User: What chemical problem does this site on the DOT1 domain-containing protein from Thermoproteota pose for a 63-residue minibinder?

Target: MPPYVPYVPSPYPVVREMLKLSNAGPDDVLYDLGCGDGRILITAVKEFNVKKAVGIEKDLERVKEASLKIKEANISDRAFIIHGDFFEVSIEEATIVTLFLLTSVNEALKPKFEKELRDGARIVSHEFRIPGWREERVVDVRDDNGLSHTIYLYVKGKHRF

Starting binder: MSEEERERAMRRFKEYFRRQYREEKEFHEPSGKSSEEFLNFMFFRAQEKFGISEEEARRILLS

Predicted starting complex, target first:
């Protein structure tokens, strides 16, 4: 599988809306698949007080960047980076999964989500649907430059028609 | 969405694409990596967001 998604970060208004929509809070364990510079993890910990945030990132330079930002934010006790392929890393503990991936990659992730995520886990995707899954909510948010972005919320166990 | 709103949204997306592409090129320059994956990602976004073909996405974004 060509893995991947180049480094294009979700703008901060989008990050905040994804976390709001997923109802992120202190009982949550968040996994960001392809976490880039780690901004979702840092925002989730610092602004939404999630218990644990894990980013999975294949690109070593991005891993180094995210790890430094986490250290500088003094949240190394709650935010972690795994250098790896998110198809291969277990996400069974996740209560929230964040995505900014192509629709084809989301399609390929469906068996992993079905197998590994507990009912009630929230999957929130920036811009790209999970094909054939039922959205719990769909919202638009504008970034600081006025571009509209779409966010799709899914709830494991309610995702089938 | 009105035709005017759609045209404004496409113009904003093109401006966003240009900013991201500049950053992508600067990231690649020391390594010599191709920008093809970035371009494909952005073309797919445009296709889904605006309901246009890949050919039209390329024409709009690369113009």
């Amino acid at each position: 599988m060509p893995p991947y998604v180049p480094y294009v970060p979700s703008p901060y208004p989008v990050v905040r809306e994804m976390l709001k929509l997923s109802n992120a809070g202190p009982d949550d364990v968040l996994y960001d698949l392809g976490c880039g510079d780690g901004r979702i993890l840092i925002t989730a910990v610092k602004e939404f007080n999630v218990k644990k945030a894990v980013g999975i990132e294949k690109d070593l330079e991005r891993v180094k960047e995210a790890s430094l930002k986490i250290k500088e934010a003094n949240i190394s006790d709650r935010a972690f980076i795994i250098h790896g392929d998110f198809f291969e890393v277990s996400i069974e503990e996740a209560t929230i999964v964040t995505l900014f991936l192509l629709t084809s990659v989301n399609e390929a992730l469906k068996p992993k989500f079905e197998k590994e995520l507990r009912d009630g886990a929230r999957i929130v995707s920036h811009e790209f649907r999970i094909p054939g899954w039922r959205e719990e909510r769909v919202v638009d948010v504008r970034d600081d430059n006025g571009l509209s972005h779409t966010i799709y919320l899914y709830v494991k166990g309610k995702h089938r028609f | 969405m009105s035709e005017e709103e759609r045209e404004r949204a496409m113009r904003r997306f093109k401006e966003y694409f240009r900013r991201q592409y500049r950053e992508e090129k600067e990231f690649h320059e020391p390594s010599g990596k191709s920008s093809e994956e970035f371009l494909n990602f952005m073309f797919f976004r445009a296709q889904e967001k605006f309901g246009i073909s890949e050919e039209e996405a390329r024409r709009i974004l690369l113009s």

Reply: The site mixes greasy and charged side chains, largely on loops and strands, so a binder must cover the former while accommodating the latter. All structures and binding changes here are computed, not measured. Each variant is made from the running best and compared with it.

User: What does R45Q do in the binder's second helix?

Reply: Computed binding goes down sharply. R45 lies against the target's F100 and F128, forms a salt bridge with E127 and hydrogen-bonds to H149. Glutamine yields no reliable pose, suggesting that this design depends on arginine's charge or reach.

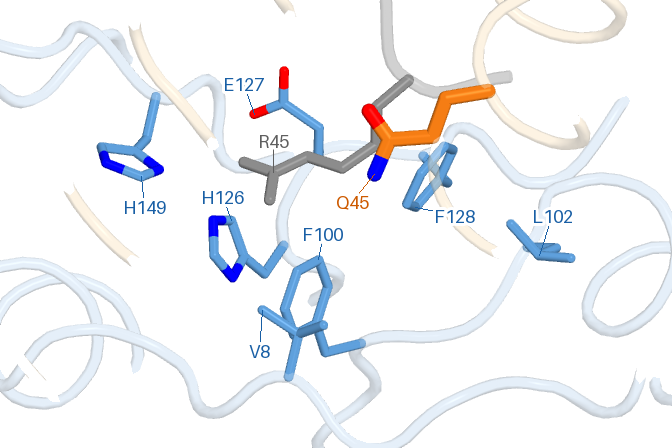
R45Q near target V8, F100, L102, H126, E127, F128 and H149, with the old side chain gray, the new orange and target residues blue. Each close-up shows one of several predicted models, with close polar atoms joined by dashes; the text follows the consensus of the predictions, so the two can differ.

User: And K33G, in the binder's loop?

Reply: Predicted binding is reduced. Glycine removes a salt bridge to the target's D59 and may loosen the loop. The binder's placement becomes uncertain.

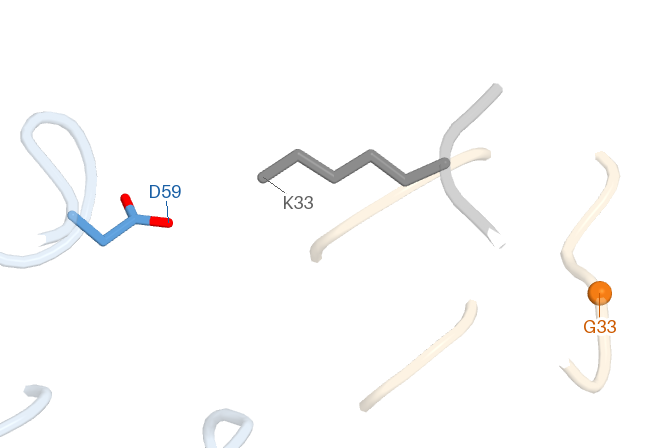
K33G, overlaid on the earlier pose, beside target D59.

User: What about A9E+K33G, adding a change in the first helix?

Reply: Computed binding goes up, making this the running best. A9 only grazes the target's L147, whereas E9 forms a salt bridge with R142 and hydrogen-bonds to the S148 backbone. G33 has no steady partner, and binder K49 loses its bridge to target E127. Since K33G alone is unfavorable, E9 probably supplies the gain.

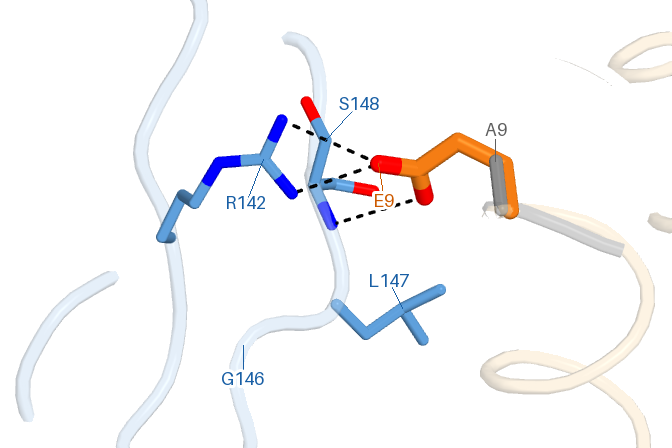
A9E beside target R142, G146, L147 and S148.

User: What happens with E9V?

Reply: Predicted binding is greatly reduced, with no dependable pose. Valine can make neither of glutamate's polar contacts and is less comfortable in a helix.

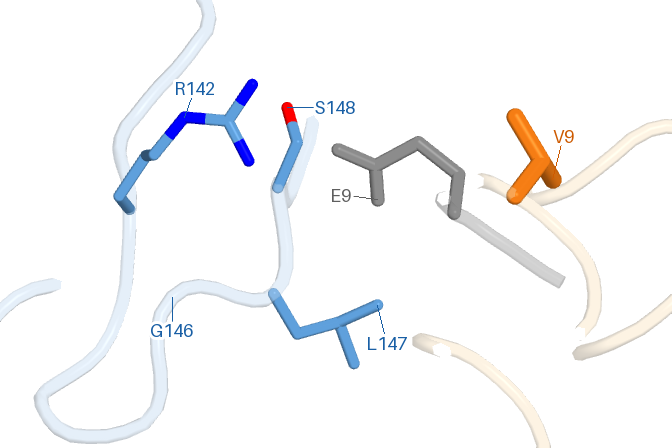
E9V, overlaid on the earlier pose, near target R142, G146, L147 and S148.

User: How does F41I fare in the second helix?

Reply: Computed binding goes down. F41 nestles among the target's V5, P6, V8, F100, L102 and F128, while isoleucine reaches only L102. Binder E37 and F44 also lose contact with target Y4 and L102, respectively. A broad ring seems necessary to span this patch.

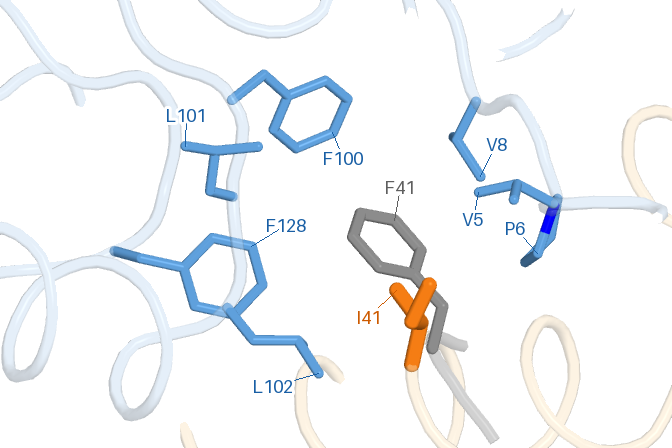
F41I among target V5, P6, V8, F100, L101, L102 and F128.

User: And Y16F, in the first helix?

Reply: It sends computed binding down steeply. Y16 rests on the target's L147, and removing its hydroxyl leaves no trustworthy pose. That contact does not explain so large an effect.

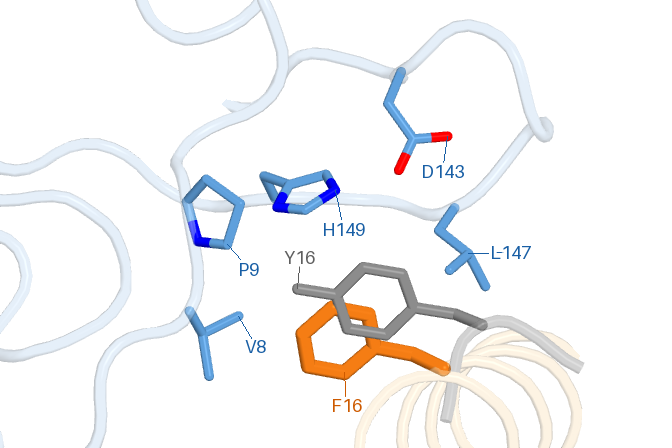
Y16F near target V8, P9, D143, L147 and H149.

User: What does E37V do in the second helix?

Reply: Predicted binding is essentially unchanged, so E37 stays. Glutamate touches the target's Y4 and P6, and valine keeps only P6, suggesting that the Y4 contact adds little.

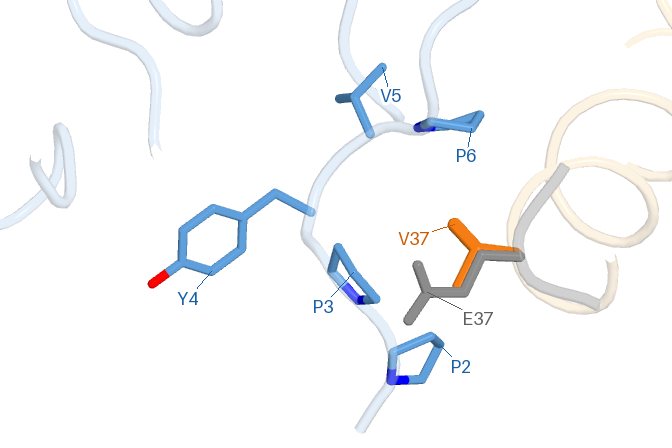
E37V beside target P2, P3, Y4, V5 and P6.

User: What about F13M, in the first helix?

Reply: Predicted binding is reduced. Both side chains meet the target's L147, perhaps less snugly with flexible methionine. A new hydrogen bond from binder H28 to target D59 and a restored bridge from binder K49 to target E127 do not compensate.

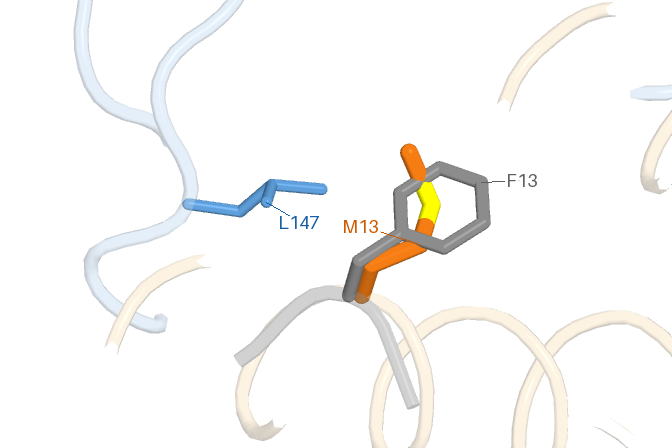
F13M beside target L147.

User: And E24F, further along that helix?

Reply: Predicted binding is improved, and F24 joins the running best. E24 only brushes the target's Y7, and F24 has no persistent contact in this variant. Binder H28 now settles against Y7, while binder F27 leaves target R62. The benefit may be indirect, but the contacts leave its cause unclear.

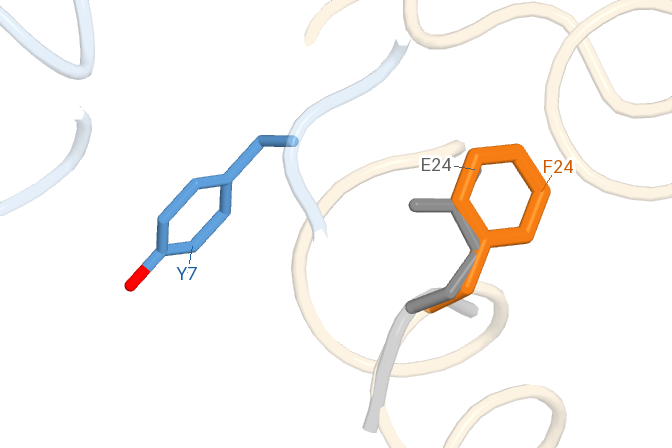
E24F beside target Y7.

User: How does R12Q+F41D fare, with a change in each helix?

Reply: Computed binding goes far down, and no reliable pose emerges. R12 lies against the target's G146 and L147, near the like-charged R142. Glutamine could ease that repulsion, but D41 puts a charge where the ring filled a hydrophobic patch. That is a plausible cause, though neither change is isolated.

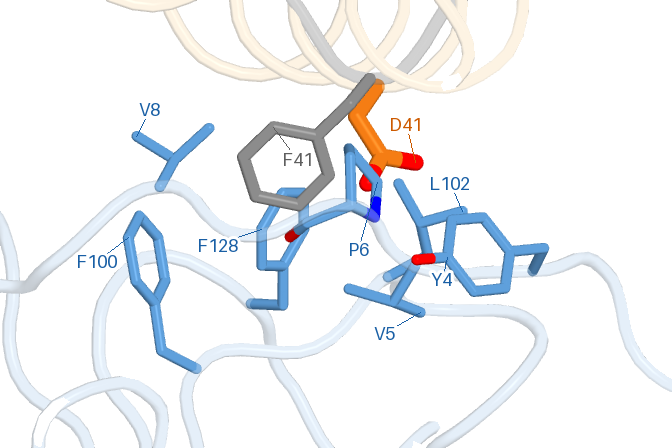
F41D, overlaid on the earlier pose, among target Y4, V5, P6, V8, F100, L102 and F128.

User: What happens with F13P?

Reply: Predicted binding is reduced. The contact with target L147 disappears, and the binder sits differently. Proline lacks both the aromatic ring and a backbone amide hydrogen, so it may also distort the first helix.

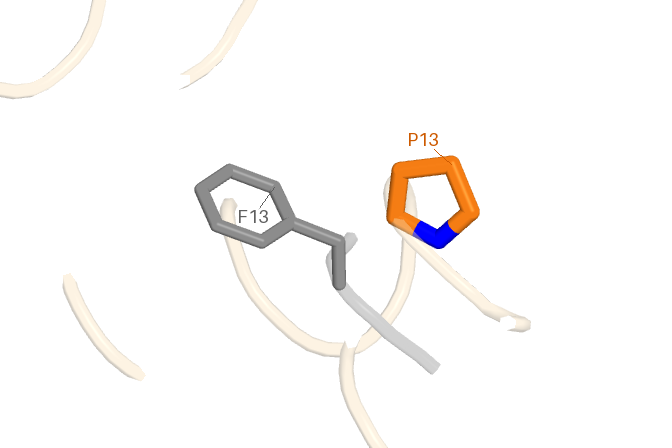
F13P, with the old binder overlaid on the new pose and no target residue near enough to draw.

User: And Y16R+H28D, both in the first helix?

Reply: Predicted binding is greatly reduced. Rings that touch the target's L147 and Y7 give way to charged side chains, and the pose becomes uncertain. Lost packing at either position could be responsible.

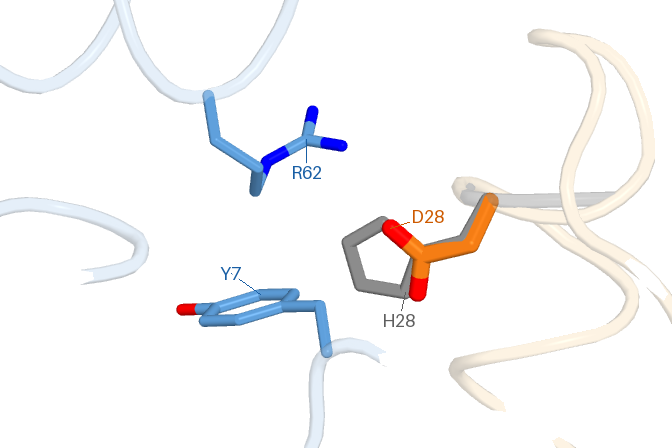
H28D, overlaid on the earlier pose, near target Y7 and R62.

User: What does F38Y do in the second helix?

Reply: Computed binding goes down. Either ring touches the target's V8, but binder Q20 loses its own contact with that valine. The added hydroxyl may disturb the local fit.

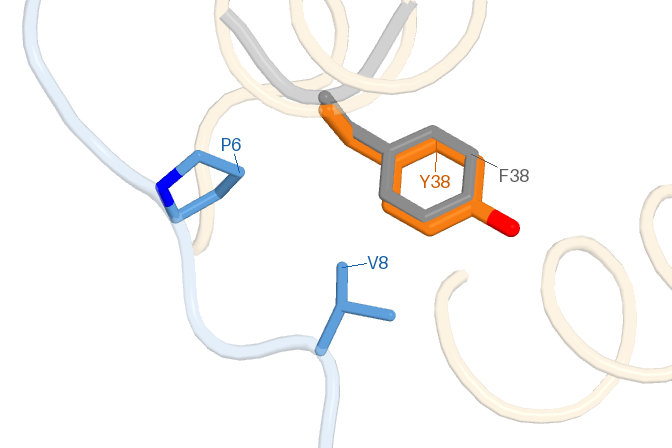
F38Y beside target P6 and V8.

User: What about R45Q on the current running best?

Reply: This time computed binding goes up, and Q45 is carried forward. It keeps arginine's packing against target F100, E127 and F128, replacing the E127 salt bridge with a hydrogen bond. Binder R12 and H28 gain hydrogen bonds to the target's G146 backbone and R62, respectively, and binder Y16 reaches target H149.

The same change is very unfavorable in the starting design. Perhaps A9E+K33G+E24F anchors the binder well enough for a shorter side chain to settle in.

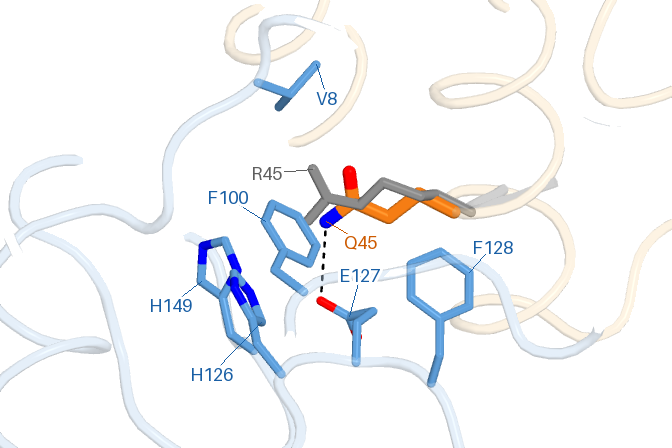
R45Q near target V8, F100, H126, E127, F128 and H149.

User: How does F13V+Y16I fare?

Reply: Predicted binding is sharply reduced, with no dependable pose. Both original rings cover the target's L147, and Y16 also meets H149. Smaller, beta-branched replacements probably cover less and strain the helix, though their effects cannot be separated.

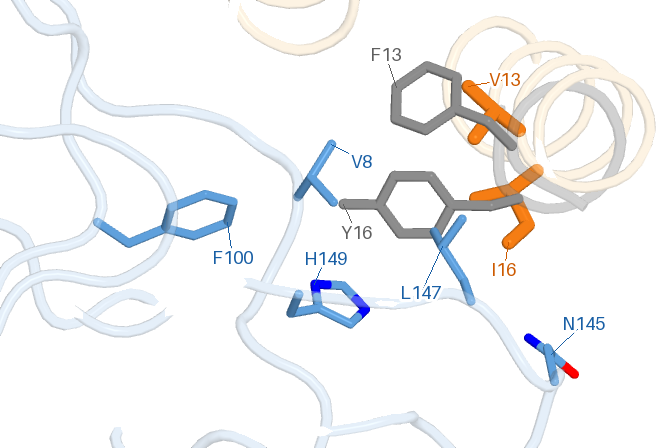
F13V+Y16I near target V8, F100, N145, L147 and H149.

User: And F41Y?

Reply: Computed binding goes down a long way. Tyrosine keeps the ring's contacts and hydrogen-bonds to the target's F100 backbone, while binder E48 gains a bond to target T103. However, binder R12 and Q45 lose their hydrogen bonds to target G146 and E127, and binder K49 no longer rests on E127. Accommodating the hydroxyl may shift the wider interface.

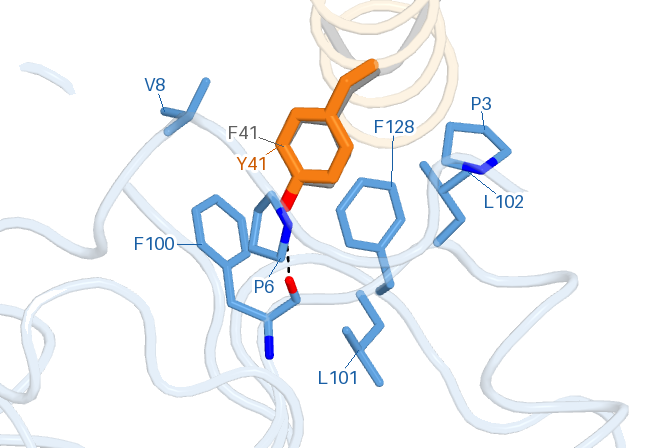
F41Y among target P3, P6, V8, F100, L101, L102 and F128.

User: What happens with Y16M?

Reply: Predicted binding is heavily reduced. Methionine keeps target L147 but misses H149, and binder R19 and K49 lose contact with target N145 and E127, respectively. Taken with Y16F, this suggests that both ring and hydroxyl matter.

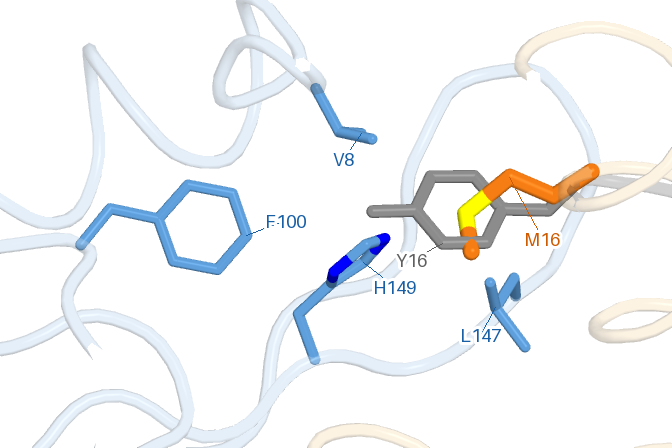
Y16M near target V8, F100, L147 and H149.

User: What about E9G?

Reply: Computed binding goes down. Glycine merely skims the target's L147, giving up the R142 salt bridge and the S148 backbone bond. As with valine, losing those polar links is the likely cost.

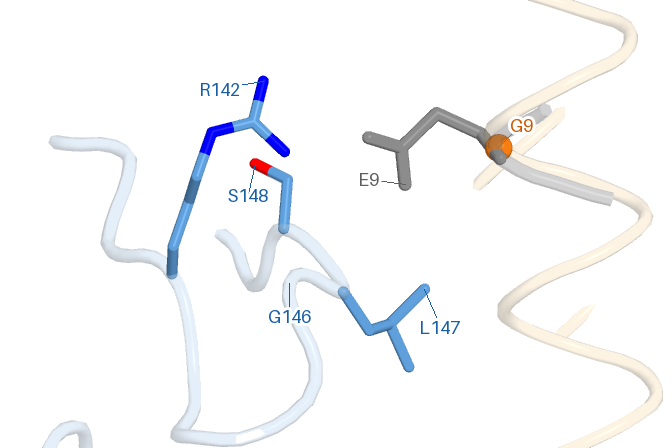
E9G beside target R142, G146, L147 and S148.

User: Which design comes out best overall?

Reply: The one carrying A9E+E24F+K33G+R45Q. Its predicted binding is greatly improved over the start, and its interface is modelled with confidence, with F24 now resting on the target's Y7.

Its sequence: MSEEEREREMRRFKEYFRRQYREFKEFHEPSGGSSEEFLNFMFFQAQEKFGISEEEARRILLS

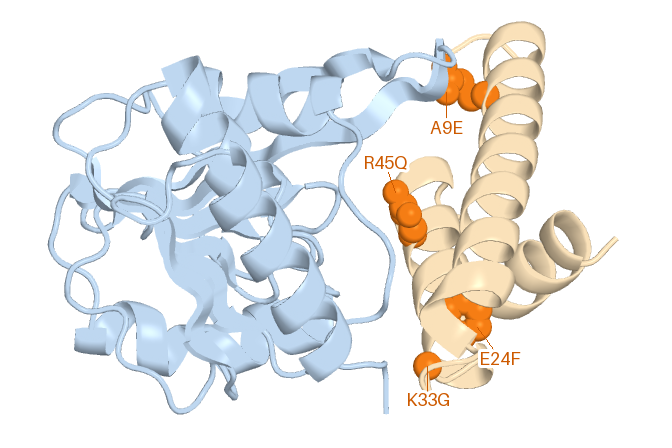
The whole final complex, with the target pale blue, the binder pale orange and side chains that differ from the start as orange spheres.

User: So what does this target want from a binder?

Reply: The predictions favor aromatic packing supported by polar anchors. On the binder's second helix, that means phenylalanine at 41 for the target's P6, V8, F100, L102 and F128, and at 38 for V8. On the first helix, it means F13 and Y16 over target L147, with glutamate at 9 pairing with target R142 and the S148 backbone.

They also favor phenylalanine over glutamate at binder position 24, near target Y7. Glutamine at 45 suits target E127 with the other retained changes present, whereas the starting design needs arginine. Position 37 tolerates valine.

They argue against shrinking the key rings, adding a hydroxyl at 38 or 41, removing the one at 16, putting proline at 13, or giving up the glutamate at 9. An extra hydrogen bond does not guarantee better predicted binding, so each change is best judged across the whole interface.